Editing a minibinder against a bacterial dipeptidylpeptidase IV N-terminal domain protein

Our target is a bacterial dipeptidylpeptidase IV N-terminal domain-containing protein.

Target sequence: MGISDKNEIIYLAYDSVVEYESVDYTVIARSNISNPVLSYLLYDLDCKGAKKYLWYDKKEHKIALMDMKKDASSFDPASYRLILNDNFHRQSEKKEGVPLLYQAAYDIFVSADGNSIAVRESLNGNKTLYEGVFVKPSRLNIYPYLS

Starting binder: GVVVDIDIEKFKDEIEEALKFLERLKELLPDVEDIEISRVFEDEDGERYIVFRLRDRGTGKFKELAVALNGDKESFKYMAEFVLDFLREIIRER

Modelled complex:
């Protein structure tokens, strides 16, 4: 079983569960990363304190599951092809707290075999790196939180 | 509106840009009352934010939004339309 309707990933509420390879992750935050042409979603996922990030490309309908590194200095871009470099506005919301808005530069890289993705956010000289793999929609199971 | 708990000397240039931005917000959001700078803060990564506090005229409830300063006054101007769109969504949607 898996997701067959792209709307299943666009409207994930906090506390929804995303299951991948028998691991259950809870949705704890949502970011919309957009400019006039492109829009991405990034969900912060939690499993027993371990963080994962679910990336959704609204234009290409691609899904990735990624890890985050605050220090991107170990990133080797030679293993990747740069697909996109552009500025985006990011709206980040957690279940509790004040929404954050900022603009940052984004680099999106894809490996030569097409299976891996890296997303690098640059804000005021600080770089955050997300690295992971594309996942097939059929391999994700979504259990929405319904109030 | 009055800003509370601001370190004016530390954020002087950012506050001046935010006051110009606030005047523009008041002009463009007639359905919102009491738009003010609530506070200015710096997170553990050194990123600086201005928190705007606004009241929805229809419901009377307050909402807050933290906008990154980026340390570049041109960046703040560039964000104006994006912030307006977000504030309109907050007011309209709840």
């Amino acid at each position: 079983m898996g997701i067959s309707d792209k709307n299943e990933i666009i409207y994930l509420a906090y506390d929804s569960v995303v299951e991948y390879e028998s691991v259950d992750y809870t949705v704890i935050a949502r970011s919309n990363i957009s400019n006039p042409v492109l829009s991405y979603l990034l969900y912060d996922l939690d499993c027993k304190g371990a963080k994962k990030y679910l990336w959704y490309d609204k234009k290409e309908h691609k899904i990735a599951l990624m890890d985050m590194k605050k220090d991107a200095s170990s990133f080797d871009p030679a293993s990747y092809r740069l697909i996109l470099n552009d500025n985006f506005h990011r709206q980040s919301e957690k279940k509790e707290g004040v929404p954050l808005l900022y603009q940052a530069a984004y680099d999106i890289f894809v490996s030569a075999d097409g299976n891996s993705i890296a997303v690098r956010e640059s804000l005021n000289g600080n770089k955050t790196l997300y690295e992971g793999v594309f996942v097939k929609p059929s391999r994700l199971n979504i259990y929405p939180y319904l109030s | 509106g009055v800003v509370v708990d601001i370190d004016i000397e530390k954020f002087k240039d950012e506050i001046e840009e935010a006051l110009k931005f606030l005047e523009r917000l008041k002009e463009l959001l007639p359905d919102v009352e009491d738009i003010e700078i609530s506070r200015v803060f710096e997170d553990e990564d050194g990123e600086r934010y201005i928190v705007f506090r606004l009241r929805d005229r229809g419901t009377g409830k307050f909402k807050e939004l933290a906008v990154a300063l980026n340390g570049d006054k041109e960046s703040f101007k560039y964000m104006a339309e994006f912030v307006l769109d977000f504030l309109r969504e907050i007011i309209r949607e709840r």

Every structure and binding outcome here is a computer prediction, with nothing measured.

1. Putting asparagine in place of the binder's Glu47 and lysine in place of its Tyr78 is predicted to improve binding greatly. On strand 2, Asn47 still touches target Leu123 and hydrogen-bonds to Asn126, but lets go of Asn124, which now bonds to the backbone of binder Leu69. On helix 2, Lys78 gives up the tyrosine's packing against target His89. We cannot divide the credit, and both edits enter our template, the best design so far.

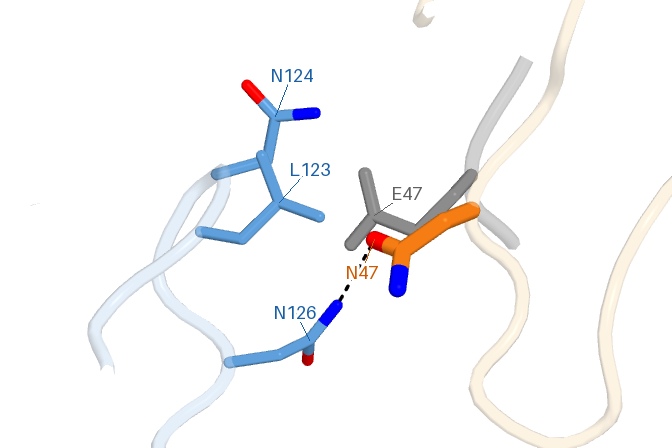
Asparagine (orange) in place of Glu47 (gray), with target Leu123, Asn124 and Asn126 (blue). Here and below, any dashes link polar atoms that lie close in one sampled model; the text follows the consensus of the predictions, so the two can differ.

2. With phenylalanine in place of Leu65, the target is expected to be bound better than by the template. Both side chains pack from strand 3 against target Leu101, so perhaps the larger ring covers that hydrophobic surface more fully. We keep Phe65.

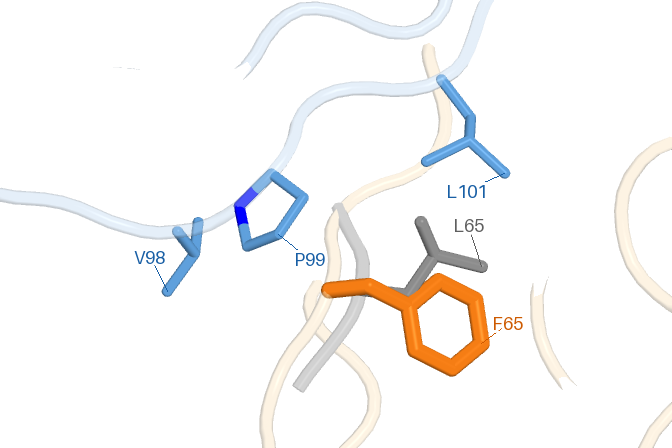
Phenylalanine in place of Leu65, with target Val98, Pro99 and Leu101.

3. Leucine in place of Phe82, with proline in place of Phe86: a probable large impairment, by prediction. From helix 2, Phe82 covers target His89, Arg90, Gln91 and Leu101, while Phe86 covers Gln91, Pro99 and Leu101. Their replacements only graze the target, and proline may also distort the helix. Binder Leu87 and Ile90 take over from Met79 against target Leu101, apparently a poor substitute. The template stands.

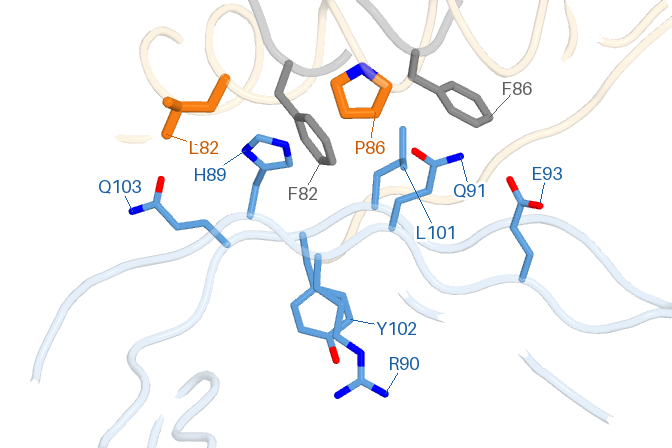
Leucine and proline in place of Phe82 and Phe86, with target residues including His89, Gln91 and Leu101.

4. We compute proline in place of Tyr49 against the template, and the outcome is negative for binding. Either residue touches target Leu100, but the bond from binder Leu69 to target Asn124 disappears. Proline lacks a backbone NH and may unsettle strand 2, so we retain the tyrosine.

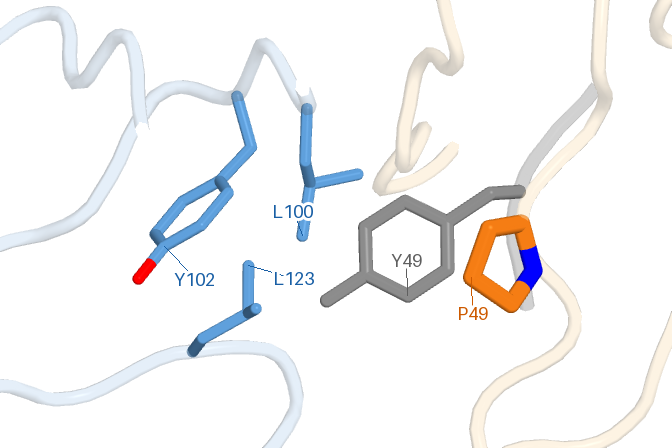
Proline in place of Tyr49, with target Leu100, Tyr102 and Leu123.

5. Asparagine in place of Glu64 weakens predicted binding. This strand 3 position rests against target Val98 before and after, so the contacts offer no explanation. The lost negative charge might matter, and Glu64 stays.

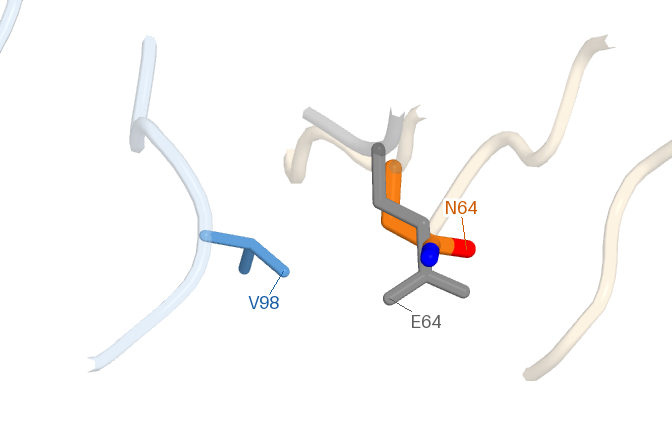
Asparagine in place of Glu64, beside target Val98.

6. Following serine in place of Leu69 and asparagine in place of Phe86, we expect the target to be bound worse than by the template. Loop position 69 loses its backbone bond to target Asn124, and the small, polar Asn86 finds no lasting partner. Binder Asp45 also loses its salt bridge to target Lys70, and binder Phe82 slips off Arg90 and Leu101. Either edit could be responsible, and we take neither.

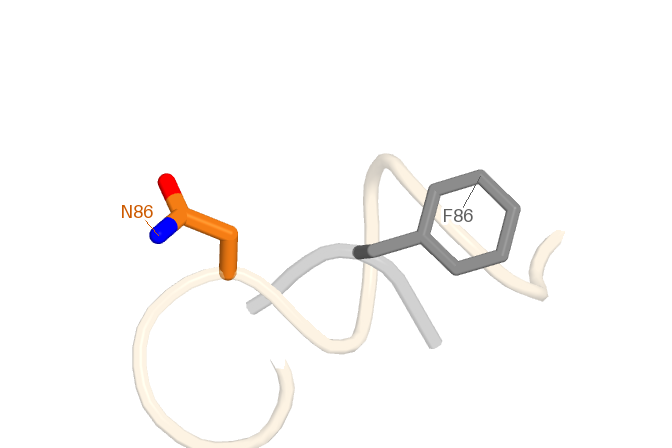
Asparagine in place of Phe86, with the old binder overlaid on the new pose.

7. Tyrosine in place of Phe41 is a probable wash in the model. The phenylalanine on strand 1 touches target Leu100, and the tyrosine makes no persistent contact. That packing seems dispensable, though the template keeps Phe41.

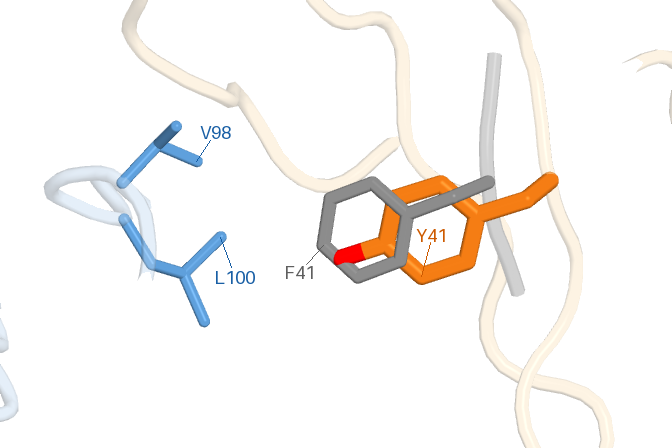
Tyrosine in place of Phe41, with target Val98 and Leu100.

8. Glycine in place of Ala18, arginine in place of Glu23 and serine in place of Lys78, computed against the template, come out positive for binding. The first two sit on helix 1, without steady target contact. Where the lysine merely brushes target His89, the short serine hydrogen-bonds to His89 and Gln103. Binder Met79 also reaches target Gln103, although binder Ala68 and Leu69 lose their respective contacts with Tyr102 and Asn124. Serine is the plausible cause, but it is not tested alone. All three edits go forward.

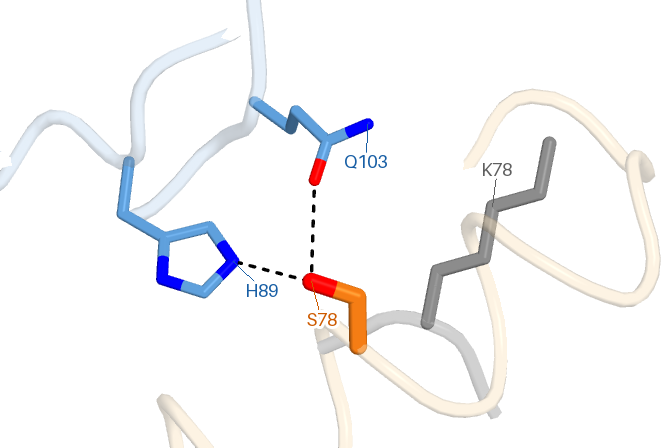
Serine in place of Lys78, with target His89 and Gln103.

9. Leucine in place of Phe82, this time alone, is predicted to weaken binding sharply. Leucine touches target His89, Leu101 and Tyr102 but misses Arg90 and Gln91. Being hydrophobic is apparently insufficient here, and the broad, flat ring seems needed to span this stretch of target strand. We keep Phe82.

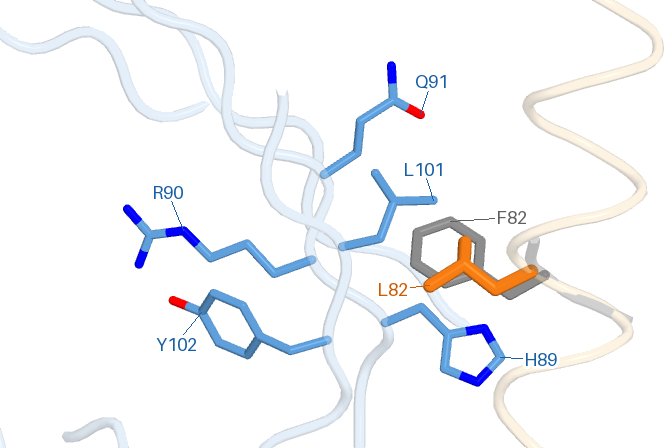
Leucine in place of Phe82, with target His89, Arg90, Gln91, Leu101 and Tyr102.

10. With glutamate in place of Asp13, aspartate in place of Glu64 and leucine in place of Ala68, the target should be bound about as well as by the template, the model predicts. Position 13 makes no lasting contact, and Asp64 preserves both the charge and the packing on target Val98. Leu68, on strand 3, retains the backbone bond to target Leu101 and adds packing on Tyr102 and Leu123, while binder Asn47 switches from target Asn126 to Asn124. The extra packing brings no net gain, and the template is unchanged.

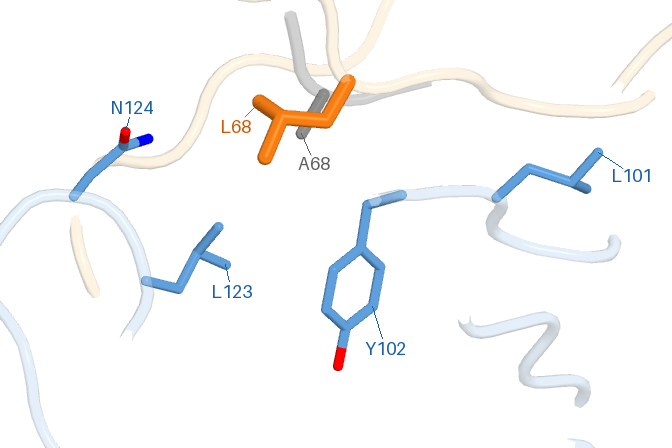
Leucine in place of Ala68, with target Leu101, Tyr102, Leu123 and Asn124.

11. Lysine in place of Glu64, with leucine in place of Phe82: a probable severe impairment, as modelled. Lys64 still touches target Val98, but Leu82 again misses Arg90 and Gln91, and binder Ser78 loses its bond to target His89. The leucine alone is already costly in round 9, so we cannot judge the charge reversal. Both edits are dropped.

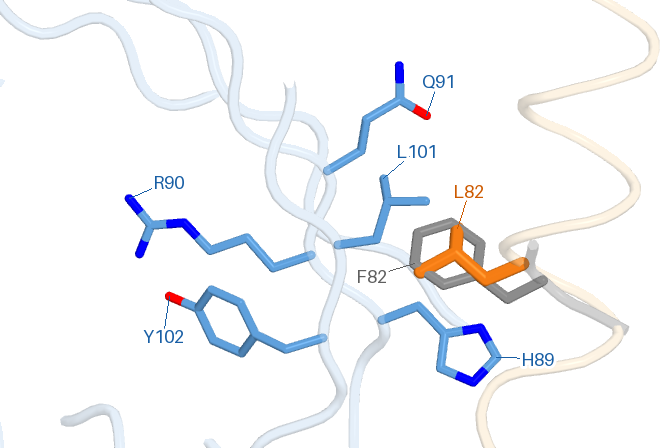
Leucine in place of Phe82, with target residues including His89, Arg90 and Gln91.

12. Against the template, isoleucine in place of Ala66 computes as negative for binding. This strand 3 residue keeps its backbone bonds to target Pro99 and Leu101 and adds packing on Val98 and Leu100. The backbones of binder Leu69 and Gly71 even gain bonds to target Asn124. These gains leave the result unexplained, though a branched side chain may crowd the paired strands. Alanine remains.

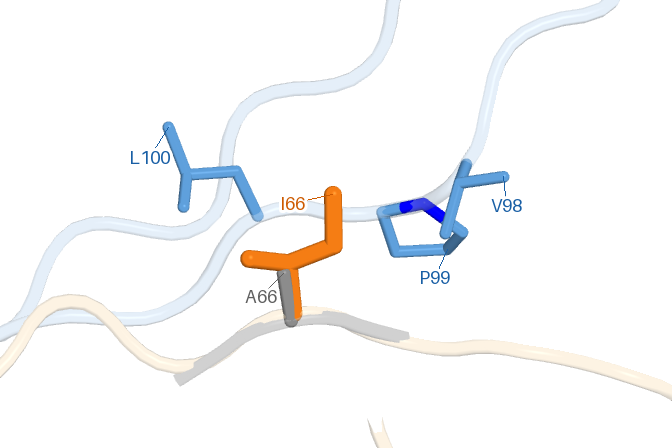
Isoleucine in place of Ala66, with target Val98, Pro99 and Leu100.

13. Serine in place of Glu9 has essentially no effect on predicted binding. Neither side chain engages the target from this loop, and we leave the template alone.

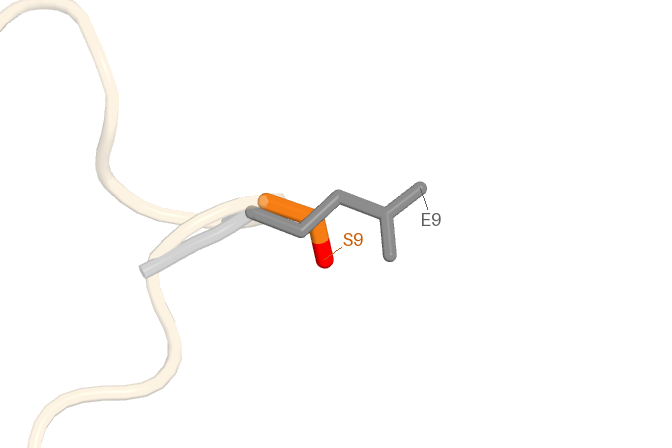
Serine in place of Glu9, with no target residue close enough to draw.

14. Following tyrosine in place of Phe86, the target is expected to be bound about as well as by the template. The ring still lies against target Gln91 and Leu101, though no longer Pro99. Keeping an aromatic ring probably preserves what matters, and we stay with phenylalanine.

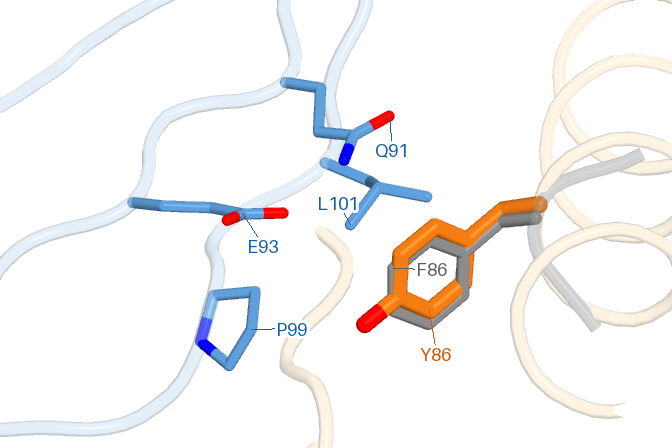
Tyrosine in place of Phe86, with target Gln91, Glu93, Pro99 and Leu101.

15. Arginine in place of Val3, leucine in place of Phe11 and leucine in place of Ala68 make for a probable impairment in the model. Positions 3 and 11 have no steady hold on the target. Leu68 adds packing on target Tyr102, but binder Asn47 again trades Asn126 for Asn124, and binder Ser78 loses target Gln103. Since Leu68 is tolerated in round 10, shrinking Phe11 may be disturbing the binder's own fold, though that is a guess. We adopt none of them.

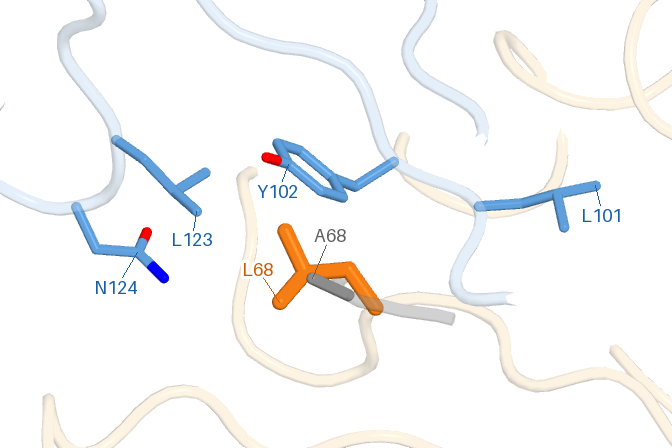
Leucine in place of Ala68, with target Leu101, Tyr102, Leu123 and Asn124.

16. Computing arginine in place of Val3 and glutamate in place of Lys77 against the template gives a flat outcome for binding. Neither the loop position nor the helix 2 position engages the target, before or after. This makes Arg3 a less likely culprit in round 15, and the template holds.

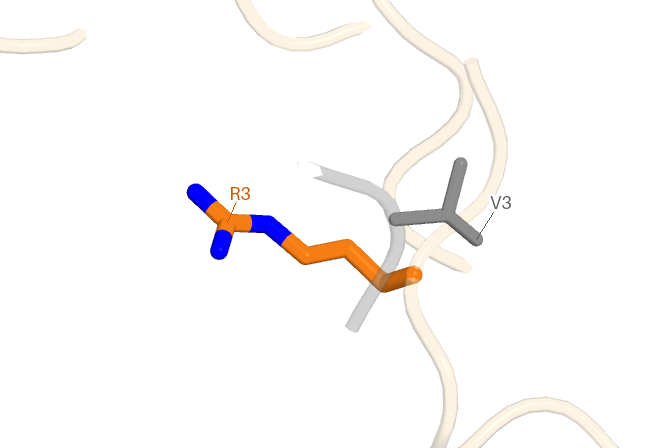
Arginine in place of Val3, with no target residue close enough to draw.

17. Tryptophan in place of Arg39, with tyrosine in place of Glu44, is predicted to weaken binding greatly. Arg39 on strand 1 only skims target Val98, and Glu44 in a loop only skims Lys70. Neither aromatic replacement settles on the target. Nearby, binder Asp45 and Asn47 lose their bonds to target Asn126, and Asn47 leaves Leu123. The damage may therefore be indirect, and we discard both edits.

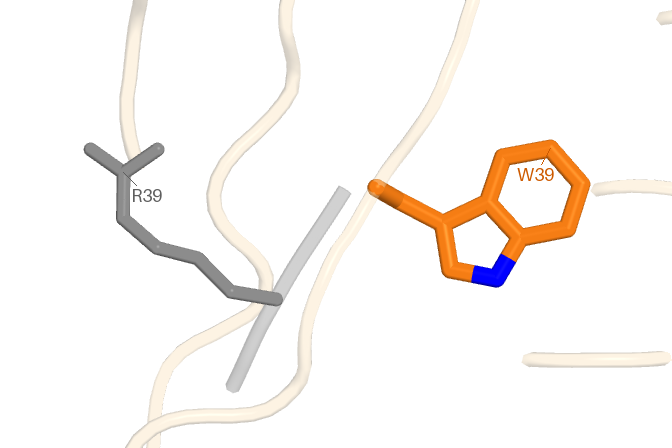
Tryptophan in place of Arg39, with the old binder overlaid on the new pose.

Our best design is the one from round 8, carrying Gly18, Arg23, Asn47, Phe65 and Ser78. Its modelled interface is confident, and it is predicted to bind far better than the start.

Final binder: GVVVDIDIEKFKDEIEEGLKFLRRLKELLPDVEDIEISRVFEDEDGNRYIVFRLRDRGTGKFKEFAVALNGDKESFKSMAEFVLDFLREIIRER

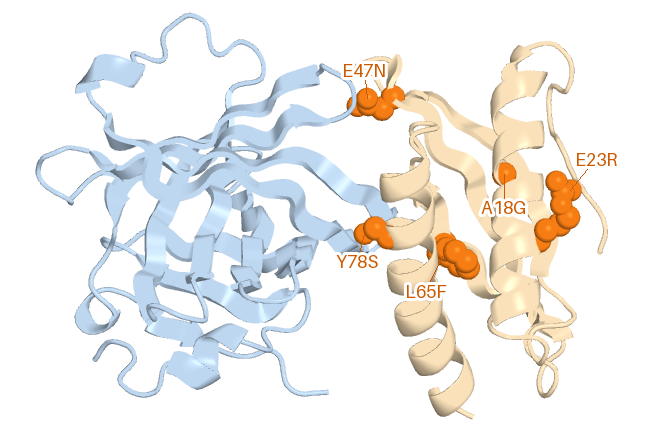
The final complex, with the target pale blue, the binder pale orange and side chains changed from the start as orange spheres.

So what does this target want? The predictions favor a binder strand that pairs with the backbone of target Pro99 and Leu101 through positions 66 and 68. Alanine suits both, with phenylalanine between them and an acidic residue at 64. On helix 2, they favor phenylalanine at 82 across target His89, Arg90, Gln91 and Leu101, and phenylalanine or tyrosine at 86, with Met79 packing alongside.

Around that core, they favor binder Tyr49 against target Leu100, Asp45 against Lys70, Asn47 bonding to Asn126, and Ser78 bonding to His89 and Gln103, although none of the last three is tested alone. They argue against leucine at 82, isoleucine at 66, asparagine at 64 and proline at 49, and against combinations that remove the ring at 86 or put bulky aromatics at 39 and 44.